Biochemist: One loop methionine stands out on our target, a FadR/GntR family transcriptional regulator from Bacillaceae, because both interface helices of the starting minibinder lean on it.

The target reads: MEPLKMTTVKIYEKIAEHLKQQILDGKLKPGERLPSDKELCQLYSVGRSTIREALSALKIMGLVESRQGEGSTICKVDPEDIGMPDFTGLLLSEQTILELMEARKSLEISNVELAASKRLDLDLKKFQQIIAQMEVNLLSNKESEKEDMLFHHTIAKATQNSIMVRLLDTISEQMEKAMKEIRRMGFSNPSSANIVLEEHRNIYQAIVEQDVEKAQKNMKNHLEHFECELRNYMKLKNK

The binder starts as: DRRARSIRNFRRVLRAYGRFYLSLYRAALRAIADDDDDGGDDGDARVARLDAERPQFEVQLEVALRRFEKQV

In silico complex, binder last:
């Protein structure tokens, strides 16, 4: 049995966390210099090795940069730069795919709530164009993968929140990689294109009505339907 | 209220992103270990890069939460 947080939380971690919060709260601004090592030792009543470890932790986090003899300067962290690492060839395990779907569901249910509340008439015109193209594709026996992505992206834009758009872009990149691998292995979504189109229409209609609860229910239904088909495929393949 | 609800929902989003990131991280470590190359310095450098990126991602999520809280 291992000791818990009382013995594993080091003093330098507490100092690093305290400084991190002052940076993120804006009390220490990008471009400013941190107090010297000596001043930090005095401020926190600790030795130099503890301050150096705390600063090393902040450097690893990307919150400070330093040059020998010149002290430490605070870095800018822009949340619109958030992204997933590029892990070429990694999204084949069932667990990884299910964690991706959980992230997607959590995000898109939140997106559609905000979009239904905040959508503009211009957003509605964009949705209509996308759905019309999906209808044309269905009649021509073409896939609507690009239109599907654009539909979900348009919902994110209708939130009028750039963080939500960035998060969707991140998850969409991972979905594209995962689906490319799964389709190479033979997966074809068994749901008919008619059913998928109707699911998109149902989400769109809830957004038109600004019915937040209906929009969330319809998005959840859509994503869980797709997830169920993926689970069934992955279980059958493992047999 | 609606603001508190939206913030709770966004925290759920960020936790789910964190879990997915960890799945990718573990898959990347497995791929490096499974690579039938010489392993040594190249594998160690790839692991070190992944380990450096993880705290930065966690900070990015925390900043995203703070930005979201100010916007709602």
């Amino acid at each position: 049995m291992e000791p818990l947080k009382m013995t594993t939380v080091k003093i330098y971690e507490k100092i690093a966390e305290h400084l991190k919060q002052q940076i993120l709260d804006g009390k220490l601004k990008p471009g400013e210099r941190l107090p010297s090592d000596k001043e930090l030792c005095q401020l926190y009543s600790v030795g130099r090795s503890t301050i150096r470890e705390a600063l090393s932790a902040l450097k690893i986090m990307g919150l400070v940069e330093s040059r020998q003899g010149e002290g430490s300067t605070i870095c800018k962290v822009d949340p619109e730069d958030i992204g997933m690492p590029d892990f070429t060839g990694l999204l084949l395990s069932e667990q990884t795919i299910l964690e991706l779907m959980e992230a997607r569901k959590s995000l898109e249910i939140s997106n559609v709530e905000l979009a239904a509340s905040k959508r503009l008439d211009l957003d509605l015109k964009k949705f209509q164009q996308i759905i019309a193209q999906m209808e044309v594709n269905l009649l021509s026996n073409k896939e609507s993968e690009k239109e599907d992505m654009l539909f979900h992206h348009t919902i994110a834009k209708a939130t009028q929140n750039s963080i939500m758009v960035r998060l969707l872009d991140t998850i969409s990149e991972q979905m594209e990689k995962a689906m490319k691998e799964i389709r190479r292995m033979g997966f074809s979504n068994p749901s008919s294109a008619n059913i998928v189109l109707e699911e998109h229409r149902n989400i769109y209609q809830a957004i038109v009505e600004q019915d937040v609860e209906k929009a969330q229910k319809n998005m959840k239904n859509h994503l869980e339907h797709f997830e169920c088909e993926l689970r069934n495929y992955m279980k059958l393949k493992n047999k | 209220d609606r603001r508190a609800r939206s913030i709770r929902n966004f925290r759920r989003v960020l936790r789910a992103y964190g879990r997915f990131y960890l799945s990718l991280y573990r898959a990347a470590l497995r791929a490096i270990a499974d690579d039938d190359d010489d392993g040594g310095d190249d594998g160690d450098a790839r692991v070190a890069r992944l380990d450096a990126e993880r705290p930065q991602f966690e900070v990015q999520l925390e900043v995203a939460l703070r930005r979201f809280e100010k916007q709602v």

Structural biologist: That is Met84. All structures and binding outcomes here are computed predictions, never laboratory measurements. Each step mutates the template, the best binder so far.

Biochemist: What about Ala27Pro in helix 1, where alanine touches target Leu90, with Gln60Ala in helix 2, where glutamine meets target Ile82?

Structural biologist: The pair ranks far worse and cannot be placed reliably. Proline lacks the backbone NH that a helix needs, a plausible cause, though Ala60 may contribute.

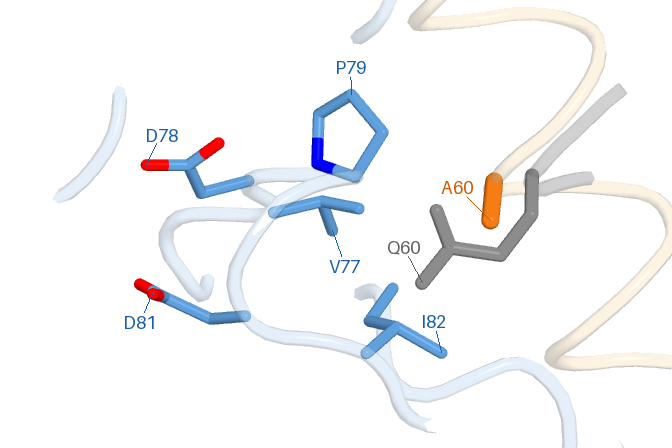
Gln60Ala near target Asp81 and Ile82, with the old side chain gray, the new one orange and target residues blue. Each close-up shows one of several predicted models, with close polar atoms joined by dashes; a bond that most other predictions lack is treated as absent in the text.

Biochemist: And Leu24Glu with Ala27Glu? The binder's leucine rests on target Met84 and Phe87, its alanine on Leu90.

Structural biologist: That is expected to be a much weaker binder, with no trustworthy pose. Putting carboxylates against this greasy loop probably costs hydration.

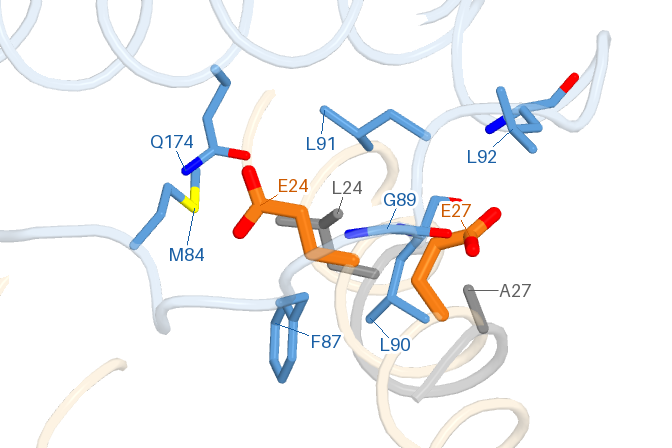
Leu24Glu and Ala27Glu, overlaid on the template's pose, near target Met84, Phe87 and Leu90.

Biochemist: Take Arg19Asn, Tyr21Arg and Glu62Arg. Arg19 pairs with target Glu99, and Tyr21 covers target Met84 and Pro85. Glu62 engages the target's Lys20, Gln21 and Leu24.

Structural biologist: Together they are predicted to weaken binding greatly. Arg21 keeps the loop contacts, but Asn19 hardly reaches Glu99, and Arg62 brings positive charge beside Lys20. Losing both salt bridges may explain it.

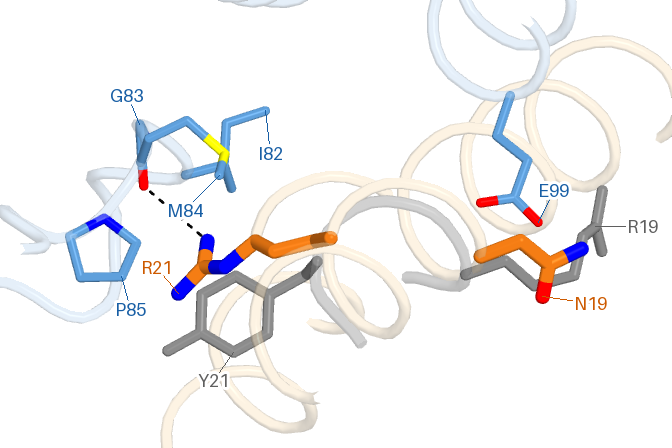
Tyr21Arg and Arg19Asn with target Met84, Pro85 and Glu99.

Biochemist: How do Ala16Lys and Phe57Ile fare? Ala16 faces target Ala103, while Phe57 lies on target Ile82 and Met84.

Structural biologist: They rank far worse, leaving the pose uncertain. Lysine may crowd a close approach between helices, and isolating that effect from the loss of the ring is impossible here.

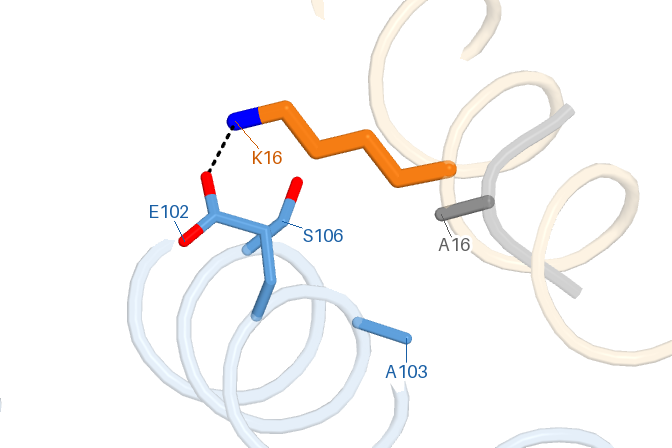
Ala16Lys beside target Glu102, Ala103 and Ser106.

Biochemist: Suppose Leu24Glu, at target Met84 and Phe87, comes with Pro55Leu, whose proline touches target Ile60 and Met61.

Structural biologist: That is a poorer predicted binder. Glu24 keeps both neighbors and adds target Thr96, while Leu55 only grazes its partners. Charge in a nonpolar patch is again a suspect.

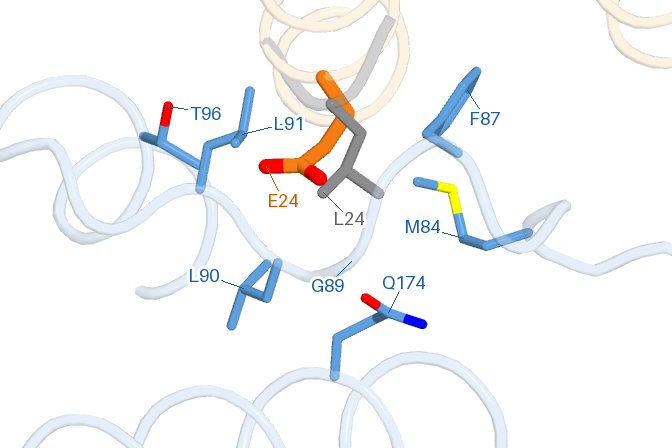
Leu24Glu among target Met84, Phe87 and Thr96.

Biochemist: Consider Phe10Asp, Ala28Trp and Glu62Tyr. Phe10 contacts target Met164 and Leu167, Ala28 meets target Phe87, and Glu62 pairs with target Lys20.

Structural biologist: They are expected to reduce affinity sharply, and no dependable pose emerges. Charge replacing a hydrophobic ring, added bulk or the missing salt bridge could each be responsible.

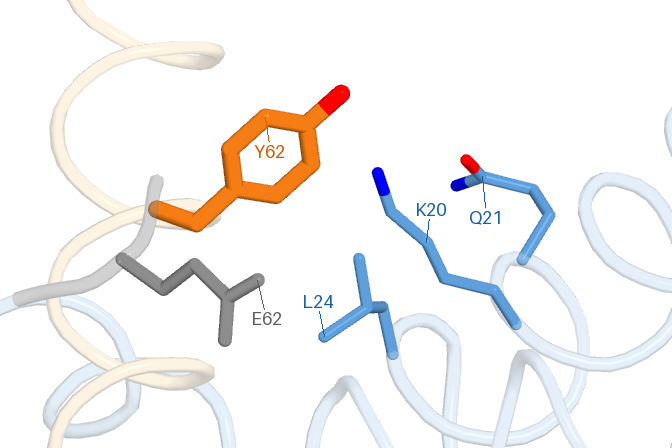
Glu62Tyr near the target's Lys20, Gln21 and Leu24.

Biochemist: What of Arg12Tyr, Pro55Leu and Arg66Thr? Arg12 skims target Ser106, Pro55 meets target Ile60 and Met61, and Arg66 engages the target's Gln21, Leu24 and Asp25.

Structural biologist: The variant ranks about the same, so the template stays. Tyr12 hydrogen-bonds to target Glu102 and rests on Ser106, Leu55 barely reaches Ile60, and Thr66 makes no lasting contact. Gains may offset losses. Leu55 looks tolerable here, which casts more suspicion on Glu24 earlier.

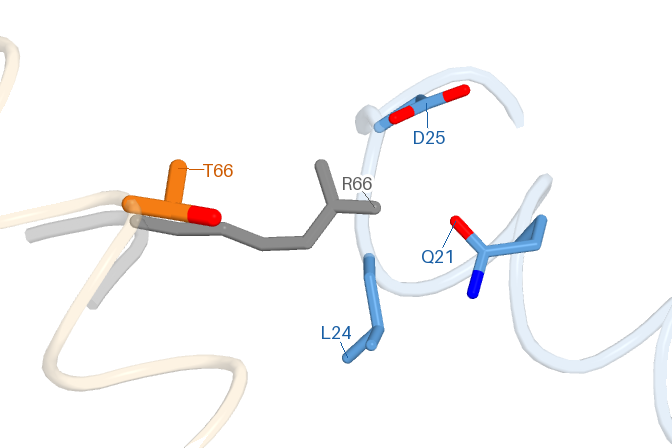
Arg66Thr facing the target's Gln21, Leu24 and Asp25.

Biochemist: Then Leu14Phe, Leu50His and Leu61Asn? These leucines respectively brush target Leu167, touch Phe87 and rest on Ile82.

Structural biologist: The result is a far poorer predicted binder without a credible pose. Polar replacements may spoil packing against the target or between the binder's own helices.

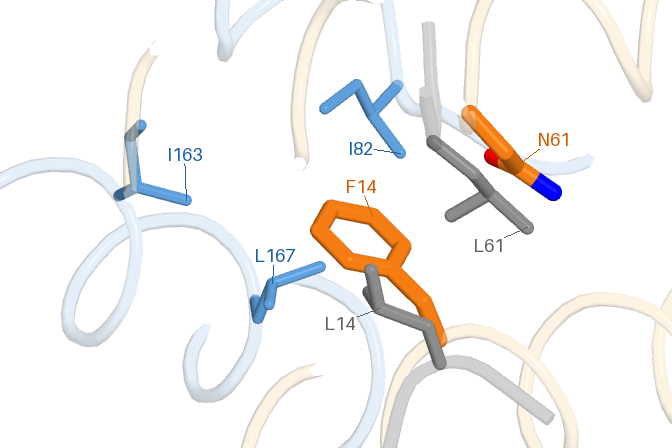
Leu14Phe and Leu61Asn with target Ile82, Ile163 and Leu167.

Biochemist: How about Ser6Trp, Leu24Tyr and Gln60Leu? Ser6 scarcely meets target Glu113 and Leu114. Binder Leu24 sits on target Met84 and Phe87, and Gln60 on target Ile82.

Structural biologist: This is expected to be a stronger binder, and it becomes the template. Trp6 hydrogen-bonds to Glu113 and spreads across target Leu114, Ser117 and Lys118. Tyr24 contacts target Met84, Pro85, Leu90, Leu92 and Gln174, and hydrogen-bonds to the Pro85 backbone. Leu60 covers target Asp81 and Ile82. The rings probably help by burying surface while satisfying their polar groups, but no single mutation can claim the credit.

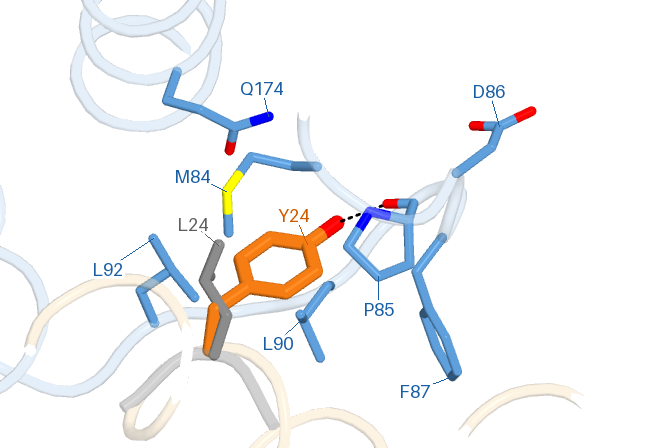
Leu24Tyr among target Met84, Pro85, Leu90, Leu92 and Gln174.

Biochemist: On that template, what do Ala16Gln, Tyr21Arg and Leu61Tyr do? The old residues touch target Ala103, the Met84–Pro85 stretch and Ile82, respectively.

Structural biologist: They rank far worse, and the placement is unreliable. Larger side chains at 16 and 61 may not fit, and arginine may suit the loop less than a ring.

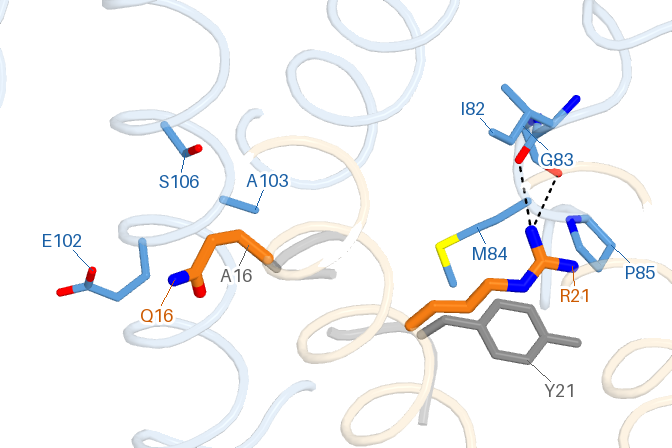
Tyr21Arg and Ala16Gln with target Met84, Pro85 and Ala103.

Biochemist: And Arg5Leu with Asn9Pro? Arg5 forms a salt bridge with target Glu113, while Asn9 now lightly touches target Ser110 and Glu113.

Structural biologist: Those are predicted to weaken binding severely, with no convincing pose. Leucine cannot pair with Glu113, and proline may distort helix 1.

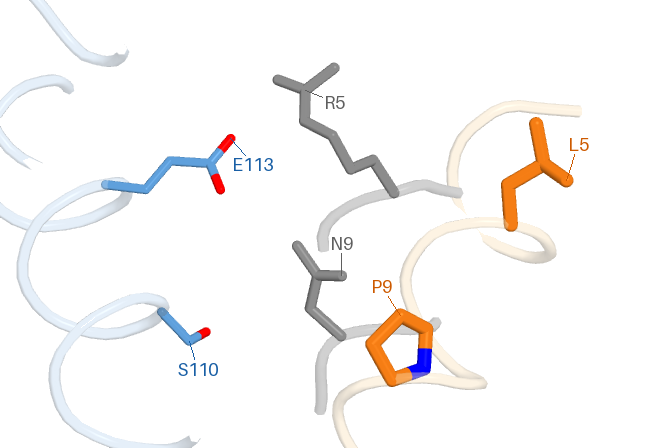
Asn9Pro and Arg5Leu, overlaid on the template's pose, near target Ser110 and Glu113.

Biochemist: What happens with Ala27Asp, where alanine touches target Leu90, and Pro55Ala, where proline meets target Ile60 and Met61?

Structural biologist: They are expected to enhance affinity, and both enter the template. Asp27 keeps Leu90 and hydrogen-bonds to target Thr96 and to both the side chain and backbone of Ser93. Those partners probably compensate its charge. Glutamate here came with Glu24, so its earlier showing need not reflect this position. Ala55 makes little contact but might steady helix 2.

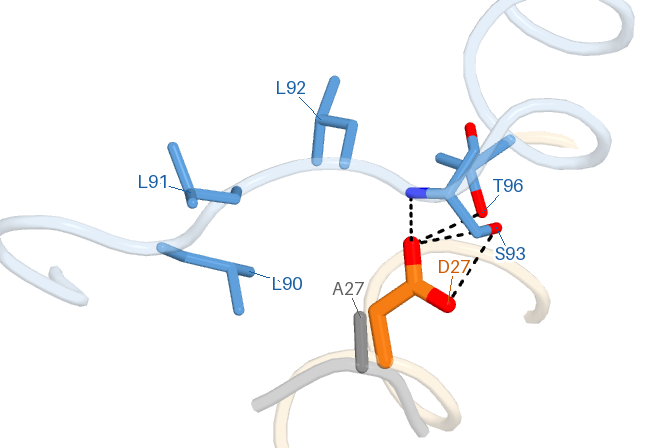
Ala27Asp beside target Leu90, Ser93 and Thr96.

Biochemist: Take Ala16Pro, Tyr21Val and Glu53Gln. Ala16 meets target Ala103, Tyr21 covers target Met84 and Pro85, and Glu53 also touches Pro85.

Structural biologist: That makes a much poorer predicted binder. Pro16 contacts Ala103 and target Ser106, Val21 keeps only Met84, and Gln53 stays on Pro85. Binder Val13 loses its backbone hydrogen bond to Ser106, perhaps because proline strains the helix.

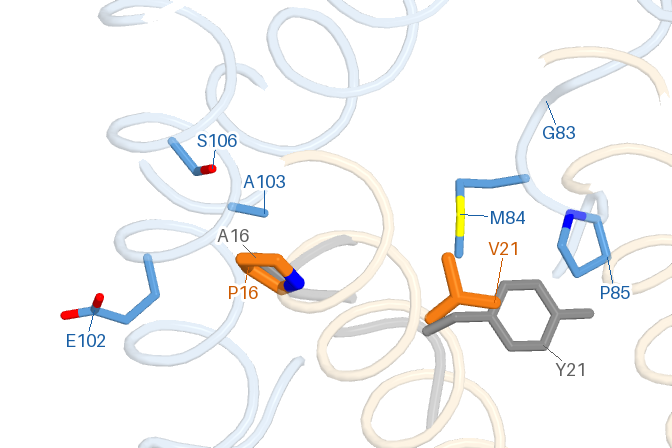
Ala16Pro and Tyr21Val with target Met84, Pro85, Ala103 and Ser106.

Biochemist: What about Ala16Gly, opposite target Ala103, with Leu50Tyr, whose leucine now rests on target Pro85?

Structural biologist: The pair ranks worse. Gly16 hardly meets Ala103, Tyr50 finds no steady partner, and binder Ala31 and Ile32 leave target Phe87. Alanine may be ideal at 16, small yet helix-forming, though it never changes alone.

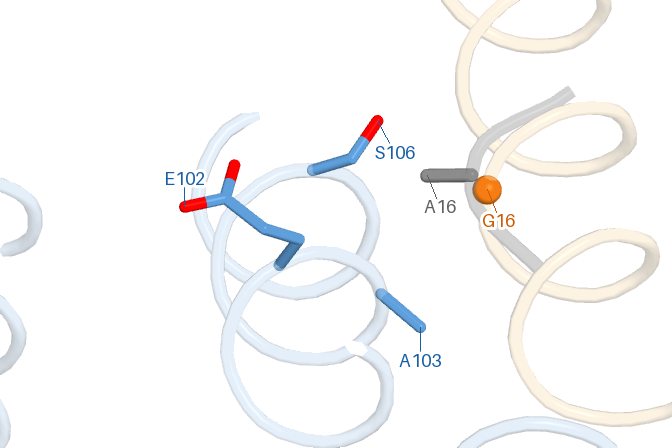
Ala16Gly beside target Glu102, Ala103 and Ser106.

Biochemist: And Ser23Thr with Ala28Met? Ser23 hydrogen-bonds to target Thr96 and touches Glu99, while Ala28 meets target Phe87.

Structural biologist: Predicted binding is essentially unchanged, so neither is kept. Thr23 preserves the hydrogen bonds and trades Glu99 for target Gln95. Met28 adds target Pro85 and Leu90, but binder Leu50 and Asp27 lose those same partners, so packing may simply be redistributed.

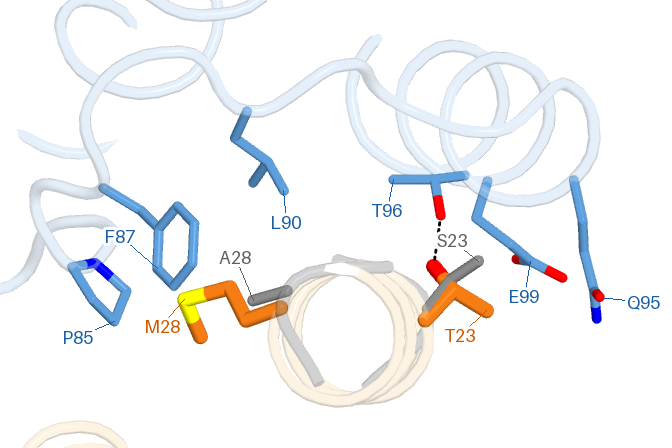
Ser23Thr and Ala28Met with target Pro85, Phe87, Leu90 and Thr96.

Biochemist: How do Leu50Ala, Glu62Val and Arg67Ala fare? Leu50 touches target Pro85. Glu62 engages the target's Lys20, Gln21 and Leu24, though near its like-charged Glu17. Arg67 pairs with target Asp78 and contacts Pro79 and Ile163.

Structural biologist: They are expected to reduce affinity. Ala50 shifts to target Phe87, Val62 keeps only the target's Leu24, and Ala67 retains Pro79 and Ile163. The lost salt bridges are a likely cause, even though binder Glu58 picks up Lys20.

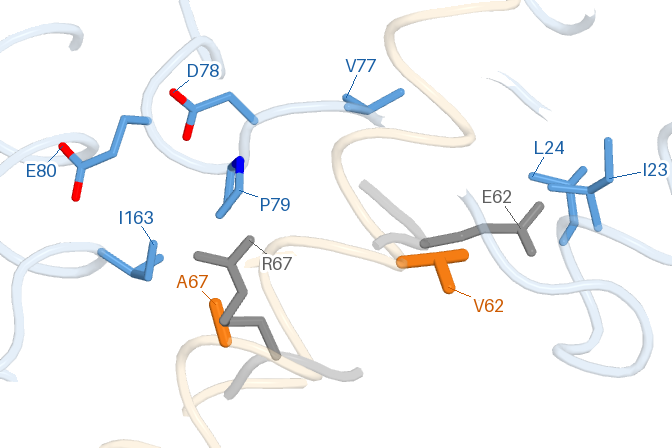
Arg67Ala and Glu62Val with the target's Leu24, Asp78, Pro79 and Ile163.

Biochemist: Which design comes out best?

Structural biologist: The template carrying Ser6Trp, Leu24Tyr, Ala27Asp, Pro55Ala and Gln60Leu. It ranks far better than the start, and its interface is modelled with confidence.

Its sequence is: DRRARWIRNFRRVLRAYGRFYLSYYRDALRAIADDDDDGGDDGDARVARLDAERAQFEVLLEVALRRFEKQV

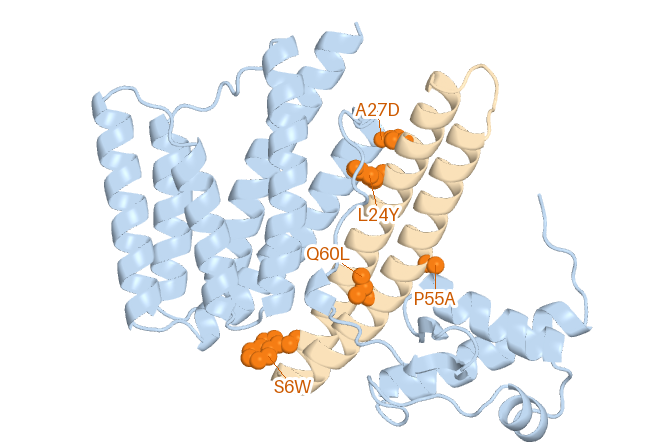
The final complex, target pale blue and binder pale orange, with side chains that differ from the start as orange spheres.

Biochemist: So what does this target want?

Structural biologist: The predictions favor a hydrophobic, largely aromatic core. Binder Phe20, Tyr21 and Tyr24 surround target Met84, while Tyr17, Phe57, Leu60 and Leu61 cover target Ile82. Binder Phe10 lies on target Met164 and Leu167, Trp6 reaches target Leu114, and Ala16 fits closely against target Ala103.

Around that core they favor matched polar groups: binder Ser23 and Asp27 at target Thr96, with Asp27 also holding Ser93, and binder Arg5, Arg19, Glu62 and Arg67 opposite target Glu113, Glu99, Lys20 and Asp78, respectively.

Since mutations always come in groups, the cautions are inferences. The predictions argue against proline within helix 1, charge at binder positions 10 and 24, replacing Ala16, Tyr21 or Leu50, and giving up the acid at 62.